# Substitutions in a nanobody against a colicin D immunity domain protein

The target is the colicin D immunity protein domain-containing protein from an unclassified Bradyrhizobium.

Target sequence, possibly one domain of the protein: MNPIDEIRGLLTKILREPSSRKETVKEFERYYGGIGTIARRSIGGDVLDILDDLVYDLAFYVPDPATRAQDPSYYGDERLVKEVDVALRLLSQAGIVVPLGQR

Starting nanobody, numbered sequentially rather than by an antibody scheme: QVQLVESGGGLVQAGGSLRLSCAASGSSISIYGIGWYRQAPGKQRDFLAVITTRGSTLYADSVKGRFTISRDNAKNTAYLQMNSLKVEDTAVYYCAADRGGNDDVIYWGQGTQVTVSS

The two are predicted to dock like this:
């Protein structure tokens, strides 16, 4: 299975499985952050931009309401689901128009 | 720091097959993503395939379906199986390793020549 398919699986699990959502977000961050320079250079810029933007935004995801209240930039599950859904839609569009050798 | 040595290159007729090996020393291959590249005379070095530390694979379109990357961590070796070879596949083939993250450090082998005759 290629790295992009693995990532789509993790992001889909974030949407579908609320009980493990925090852990799945961390798994996605660790997986994407550890794929390596060779794989990053080979994936293609559109896909990297989508995922890098998502990872940046995920730094503000705080599922605990008491902790989230400490900073107005923090957000919870409602926005997380929207951001992950947008990322998945963008990845599908990039996969359709991106040459196969760049995957 | 890891050292990589490619082997298995040589002369082969079009339509034939070769298996390249990338033997690692100085470190375990298990902590590296492994890639294969090639360079024909007068051309840029082209990406062919990568296998991540977790076993995910990605191929260039030009070799997808014909080439297969694999790893054997117990033998500290990675492989490139090349089938249905074409004259256009003639090049020096390089193994590459990276430790992950975005540090841009890539370790290279010295290369092995593959020549495909018609």
């Amino acid at each position: 299975m290629n790295p992009i398919d693995e990532i789509r699986g993790l992001l889909t699990k974030i949407l579908r499985e609320p009980s493990s959502r925090k852990e799945t977000v961390k798994e996605f961050e660790r997986y994407y952050g550890g794929i390596g320079t060779i794989a990053r250079r080979s994936i293609g810029g559109d896909v990297l931009d989508i995922l890098d933007d998502l990872v940046y935004d995920l730094a503000f995801y705080v599922p605990d309401p008491a902790t989230r209240a400490q900073d107005p930039s923090y957000y919870g599950d409602e926005r997380l689901v929207k951001e992950v859904d947008v990322a998945l839609r963008l990845l599908s569009q990039a996969g359709i128009v991106v040459p196969l050798g760049q995957r | 720091q890891v050292q990589l040595v490619e082997s298995g290159g040589g002369l082969v007729q079009a339509g034939g097959s070769l298996r390249l090996s990338c033997a690692a020393s100085g470190s375990s291959i298990s902590i590296y993503g492994i890639g294969w590249y090639r360079q024909a005379p007068g051309k840029q070095r082209d990406f062919l395939a990568v296998i991540t530390t977790r076993g995910s694979t990605l191929y260039a379109d030009s070799v997808k379906g014909r080439f297969t990357i694999s790893r054997d961590n117990a033998k500290n070796t990675a492989y490139l199986q090349m089938n249905s070879l074409k004259v256009e596949d003639t090049a020096v083939y390089y193994c590459a390793a990276d430790r992950g993250g975005n540090d841009d450090v890539i370790y290279w082998g010295q290369g092995t020549q593959v020549t495909v005759s018609s």

All structures and binding outcomes here are computed predictions, and none comes from an experiment.

## Round 1: G33S

Binder Gly33, in CDR1, only grazes target Ile38. So here's the deal with the G33S variant: it is predicted to bind better than the starting design, and it becomes the reference, the design that later substitutions build on and are compared with.

Ser33 hydrogen-bonds to the backbone of target Ile35, and the pose shifts. Binder Thr52 now meets target Pro3 and Tyr31, taking over a hydrogen bond to Tyr31 from binder Ser56, while some packing on target Ile38 and Arg40 is lost. The small hydroxyl probably supplies an anchor that glycine cannot, though the rearrangement may matter too.

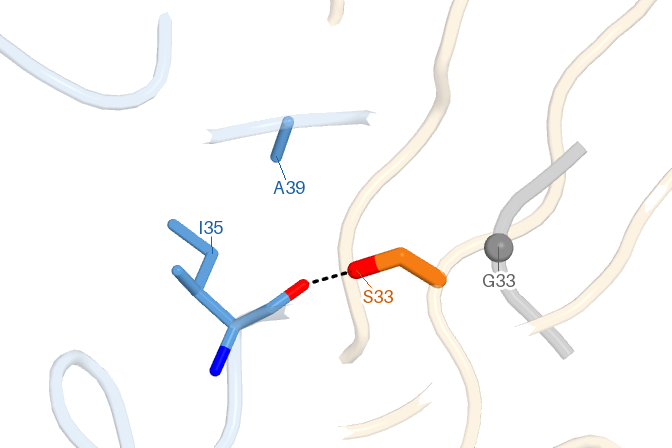
G33S beside target Ile35 and Ala39, with the old residue in gray, the new side chain in orange and target residues in blue. Each close-up shows one of several predicted models, with close polar atoms joined by dashes; only those that persist from model to model count as bonds in the text.

## Round 2: T52S and A97V

Binder Thr52, in CDR2, rests against target Pro3, Tyr31 and Ile35 and hydrogen-bonds to Tyr31. Ala97, in CDR3, just brushes target Ile38. If T52S and A97V were made together, binding would probably be severely compromised, so the reference stays.

The variant has no reliably modelled pose. Serine gives up a methyl group that may fill the hydrophobic patch, while valine adds bulk at the base of CDR3. Either could be responsible.

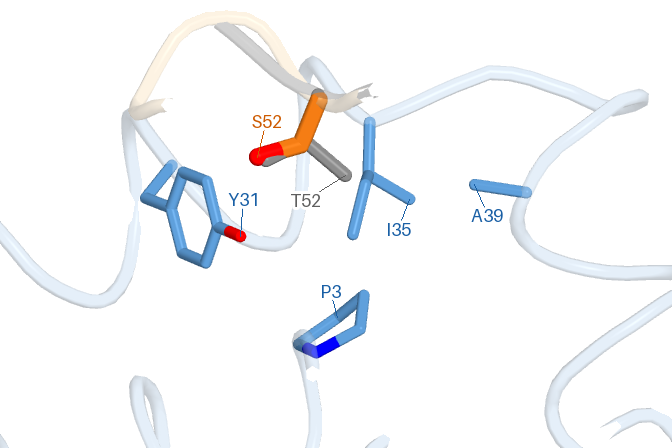
T52S, overlaid on the reference pose, with target Pro3, Tyr31, Ile35 and Ala39.

## Round 3: T52R

This substitution changes only binder Thr52, nestled among target Pro3, Tyr31 and Ile35. One would expect the T52R variant to bind far more weakly than the reference, and it is dropped.

No convincing complex emerges. Arginine is long and charged, and it probably cannot fit a largely nonpolar niche that accommodates threonine.

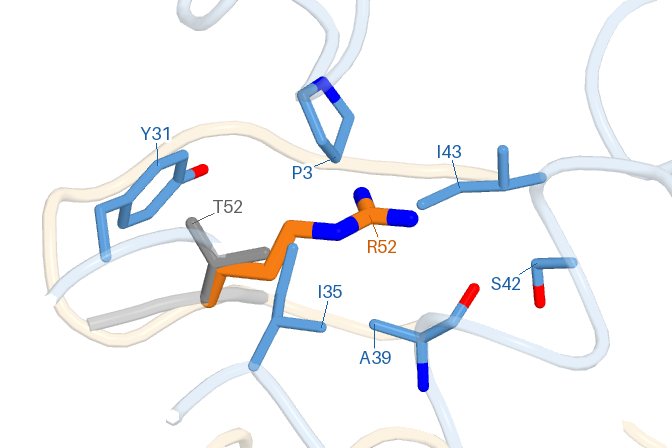
T52R, overlaid on the reference pose, among target residues including Pro3, Tyr31 and Ile35.

## Round 4: T57Y

Binder Thr57, in CDR2, forms a backbone-to-backbone hydrogen bond with target Met1. The prediction for T57Y is that it binds about the same, so the reference keeps threonine.

Tyr57 retains that bond and adds another to the Met1 backbone. An extra bond to a presumably mobile chain end may be worth little, since it competes with water.

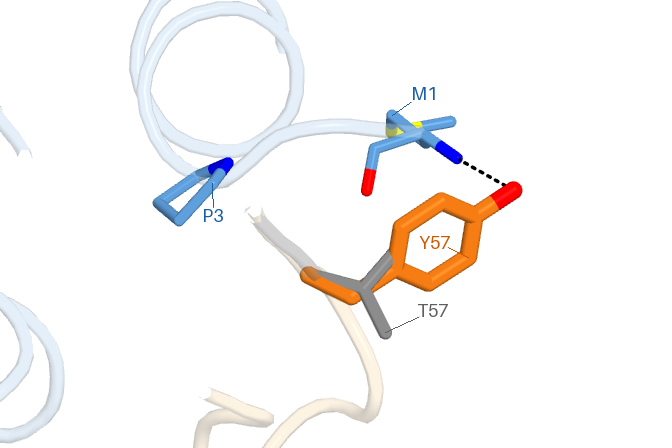
T57Y with target Met1 and Pro3.

## Round 5: G100Q

The backbone of binder Gly100, in CDR3, hydrogen-bonds to that of target Gly34. If G100Q were made, binding would be expected to suffer greatly, and glycine stays.

The variant cannot be placed on the target with confidence. Glycine permits close backbone approaches and unusual turns, so glutamine may either crowd the target or distort the loop.

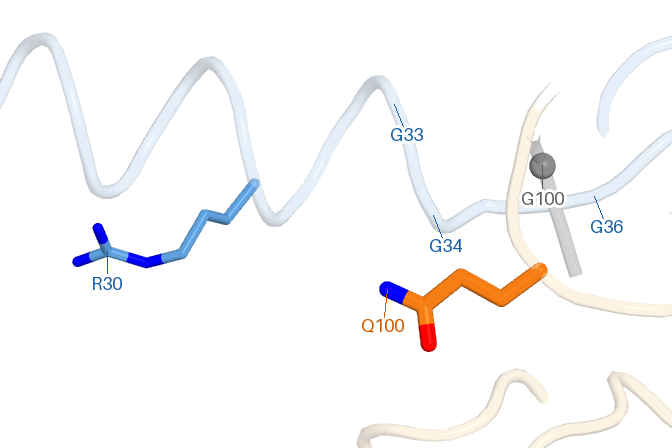
G100Q with target Arg30, Gly33, Gly34 and Gly36.

## Round 6: I106E

Binder Ile106, in CDR3, lies against target Ile38. One would expect the I106E variant to bind more tightly than the reference. It becomes the new reference, carrying G33S as well.

Glu106 has no persistent partner on the target, and the only gain is binder Phe47 touching target Gly101. A negative charge might suit the neighborhood of target Arg41, but the contacts do not explain the improvement.

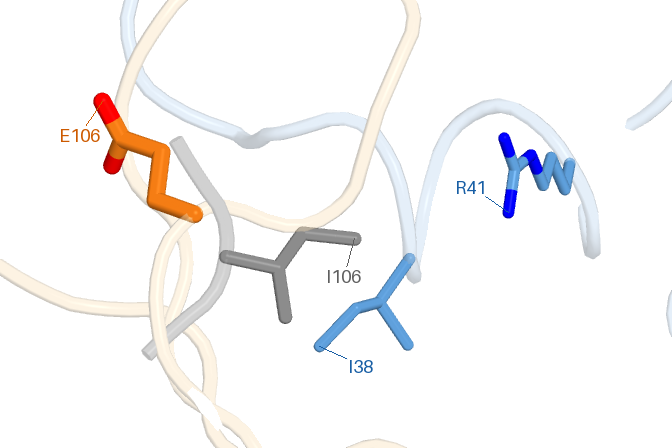
I106E with target Ile38 and Arg41.

## Round 7: R99D

Binder Arg99, in CDR3, makes only glancing contact with target Gly34 and Gly36. Here's the deal with R99D: it is predicted to bind much worse, and it is set aside.

Asp99 holds no stable contact. Elsewhere, binder Thr52 loses its packing on target Pro3 and cedes the Tyr31 hydrogen bond to binder Ser56, while binder Phe47 leaves target Gly101. Reversing the charge may reshape CDR3 and unsettle the wider interface, which suggests that a residue can matter while scarcely touching the target.

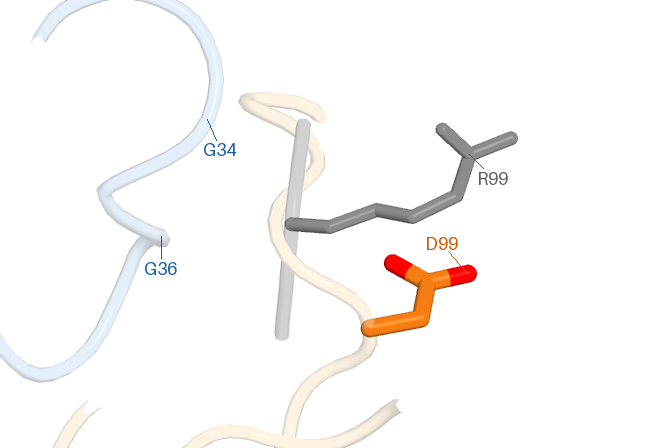
R99D with target Gly34 and Gly36.

## Round 8: T57N

Binder Thr57 still holds target Met1 through its backbone. If T57N were made, binding would probably be essentially untouched, so the reference stands.

Asn57 keeps the bond, and the contact between binder Phe47 and target Gly101 disappears at no evident cost. As with tyrosine, the likely explanation is that a main-chain bond depends little on the side chain.

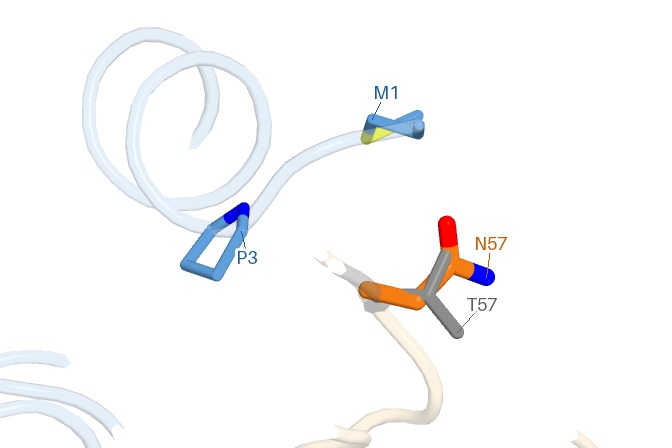
T57N with target Met1 and Pro3.

## Round 9: D98N

Binder Asp98, in CDR3, sits against target Gly36 and Ile38 and hydrogen-bonds to the backbone of Thr37. One would expect D98N to bind far more weakly than the reference, and it is not kept.

The pose shifts, leaving Asn98 against target Gly34. Binder Ser33 loses its bond to target Ile35, and binder Val50 comes off target Ile38. Asparagine is nearly the size of aspartate, so the carboxylate appears to be what counts, plausibly because it accepts hydrogen bonds from exposed backbone NH groups where a target helix begins.

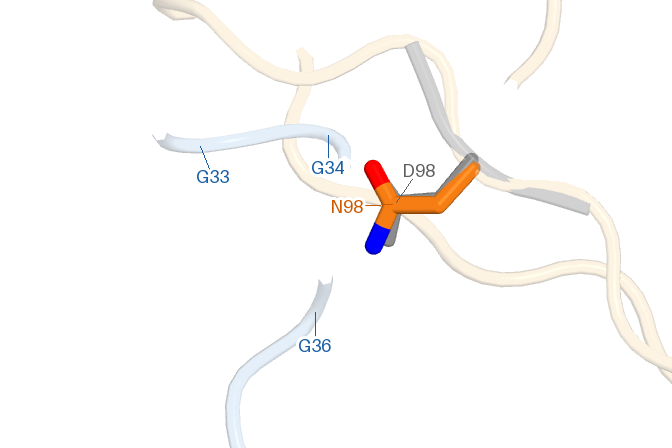
D98N with target Gly33, Gly34 and Gly36, the earlier binder overlaid on the new pose.

## Round 10: D103L

Binder Asp103, in CDR3, has no lasting contact with the target in the reference. The computed verdict on D103L is much worse binding, so aspartate remains.

There is no trustworthy pose, and no lost contact accounts for the result. Aspartate may support the loop's shape or its solvation in ways that hydrophobic leucine cannot.

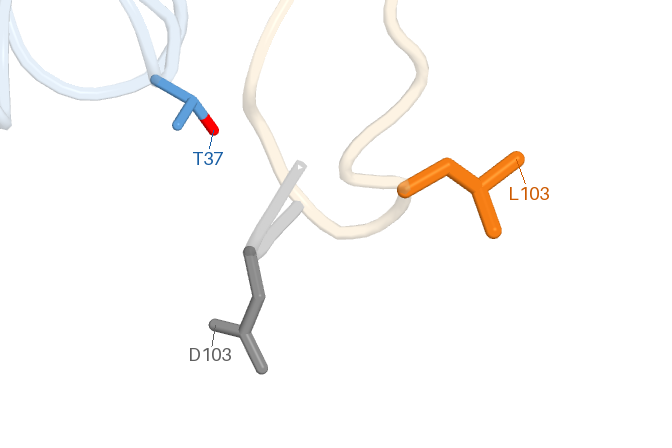
D103L, overlaid on the reference pose, with target Thr37.

## Round 11: T52W and D98S

Binder Thr52 contacts target Pro3, Tyr31 and Ile35, while binder Asp98 engages target Gly36 through Ile38. If T52W and D98S were both made, binding would probably be badly compromised. Neither is carried forward.

The modelled complex is too uncertain to read. Tryptophan may overfill the threonine's niche, and serine removes the carboxylate, but this pair alone cannot separate the two effects.

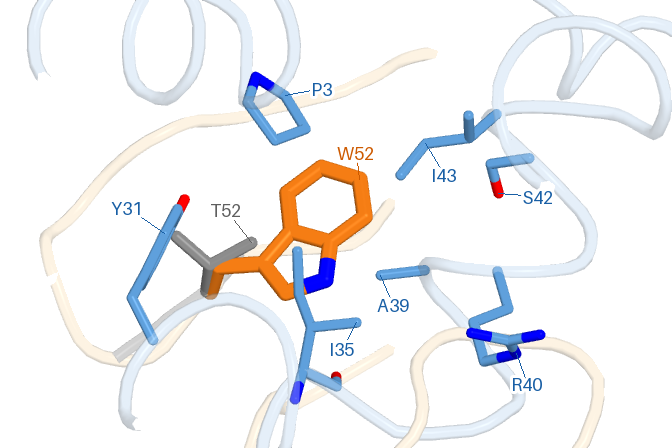
T52W, overlaid on the reference pose, among target residues including Pro3, Tyr31, Ile35 and Ala39.

## Round 12: D98S

Here binder Asp98, with its bond to the target Thr37 backbone, changes alone. One would expect the D98S variant to bind much more weakly, and the reference is unchanged.

Again no dependable pose appears, so D98S is damaging even without T52W. Serine and asparagine can both form hydrogen bonds, yet neither replaces aspartate, which strengthens the case for a negative charge here.

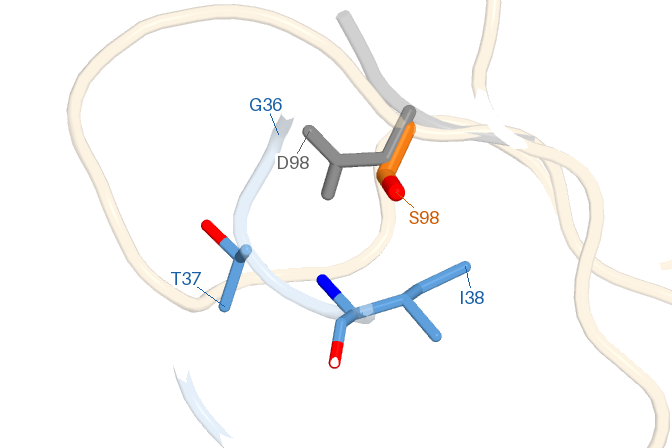
D98S, overlaid on the reference pose, with target Gly36, Thr37 and Ile38.

## Round 13: L58V and Y59T

In CDR2, binder Leu58 touches target Asn2, Pro3 and Ser42, while binder Tyr59 has no consistent target contact. So here's the deal with L58V plus Y59T: the variant is predicted to bind better. Both join G33S and I106E in the reference.

Val58 keeps Pro3 and Ser42 but releases Asn2, and Thr59 finds no steady partner. Binder Phe47 and Ser56 also lose contacts with target Gly101 and Glu6, respectively. The contacts therefore do not explain the gain. Both new residues are beta-branched and may favor the local strand, but neither can be credited individually.

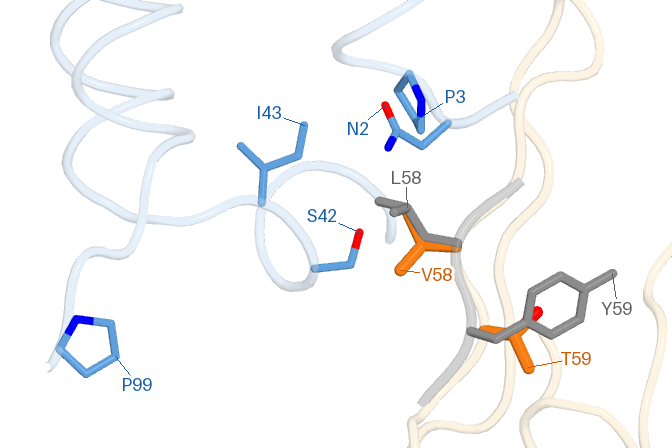
L58V and Y59T with target Asn2, Pro3, Ser42, Ile43 and Pro99.

## Round 14: T57N and V105I

Binder Thr57 pairs with the backbone of target Met1, and binder Val105, in CDR3, leans on target Ile38. If T57N and V105I were made, predicted binding would stay about the same, so neither is adopted.

Asn57 preserves the backbone bond, whereas Ile105 loses steady contact. Among other changes, binder Glu106 gains a salt bridge to target Arg41, while binder Asn102 and Asp103 lose backbone bonds to target Thr37 and Arg41. The gains and losses plausibly cancel.

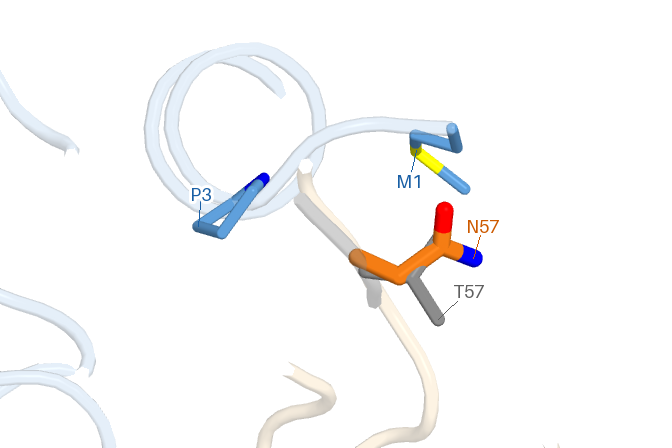
T57N with target Met1 and Pro3.

## Round 15: V50I and V105F

Binder Val50, in CDR2, presses on target Ile38 and Ala39, and binder Val105 also meets Ile38. One would expect V50I with V105F to bind far more weakly than the reference, so both valines stay.

No clear binding pose is found. Both substitutions add bulk around target Ile38, making crowding a reasonable guess, although either one could dominate.

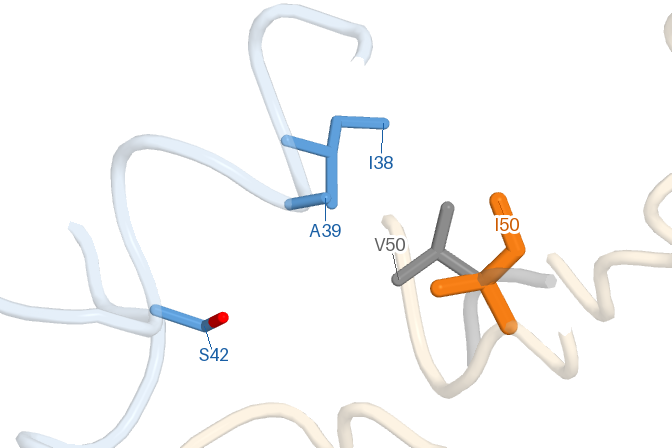
V50I with target Ile38, Ala39 and Ser42.

## Round 16: V50G and D104A

Binder Val50 covers target Ile38 and Ala39, and binder Asp104, in CDR3, forms a salt bridge with target Arg41. For V50G with D104A, the prediction is much worse binding, and the pair is discarded.

The variant's placement is unresolved. Glycine removes a hydrophobic side chain and alanine removes a charge partner, so lost packing, a lost salt bridge or both may be the cause.

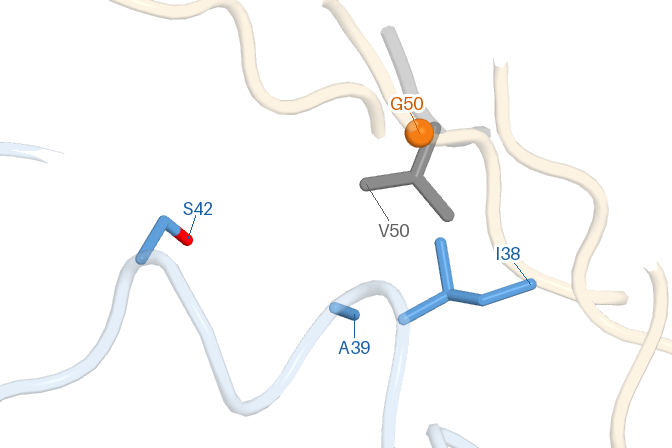
V50G with target Ile38, Ala39 and Ser42.

## The design with G33S, L58V, Y59T and I106E

The best design overall is the reference from round 13. It has a confidently modelled interface and is predicted to bind far better than the starting nanobody.

Final sequence: QVQLVESGGGLVQAGGSLRLSCAASGSSISIYSIGWYRQAPGKQRDFLAVITTRGSTVTADSVKGRFTISRDNAKNTAYLQMNSLKVEDTAVYYCAADRGGNDDVEYWGQGTQVTVSS

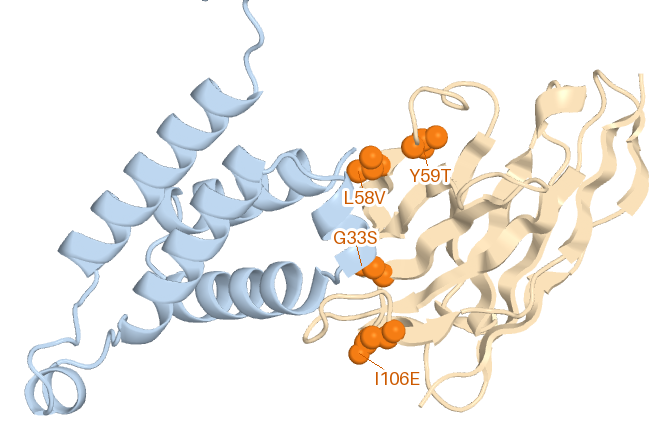
The whole final complex, with the target in pale blue, the binder in pale orange and the side chains that differ from the start as orange spheres.

## What this target wants from a binder

The predictions favor short polar side chains that reach the target's backbone: binder Ser33 for target Ile35, and binder Asp98 for target Thr37 and Ile38. They also favor compact Thr52, which combines packing with a hydrogen bond to target Tyr31.

In the best model, binder Tyr37, Phe47, Val50 and Val105 form a hydrophobic surround for target Ile38, and binder Val58 covers target Pro3 and Ser42. Salt bridges join binder Arg54 to target Glu6 and binder Asp104 to target Arg41, though neither is tested alone. Glutamate is preferred over isoleucine at binder position 106, for unclear reasons. Position 57 works through its backbone and accepts threonine, tyrosine or asparagine.

In the binder, the predictions argue against arginine at 52, neutral replacements for Asp98, enlarging Val50 and Val105 together, and stripping Val50 and Asp104 together. They also favor keeping Arg99, Gly100 and Asp103, which may shape CDR3 despite offering the target little side-chain contact.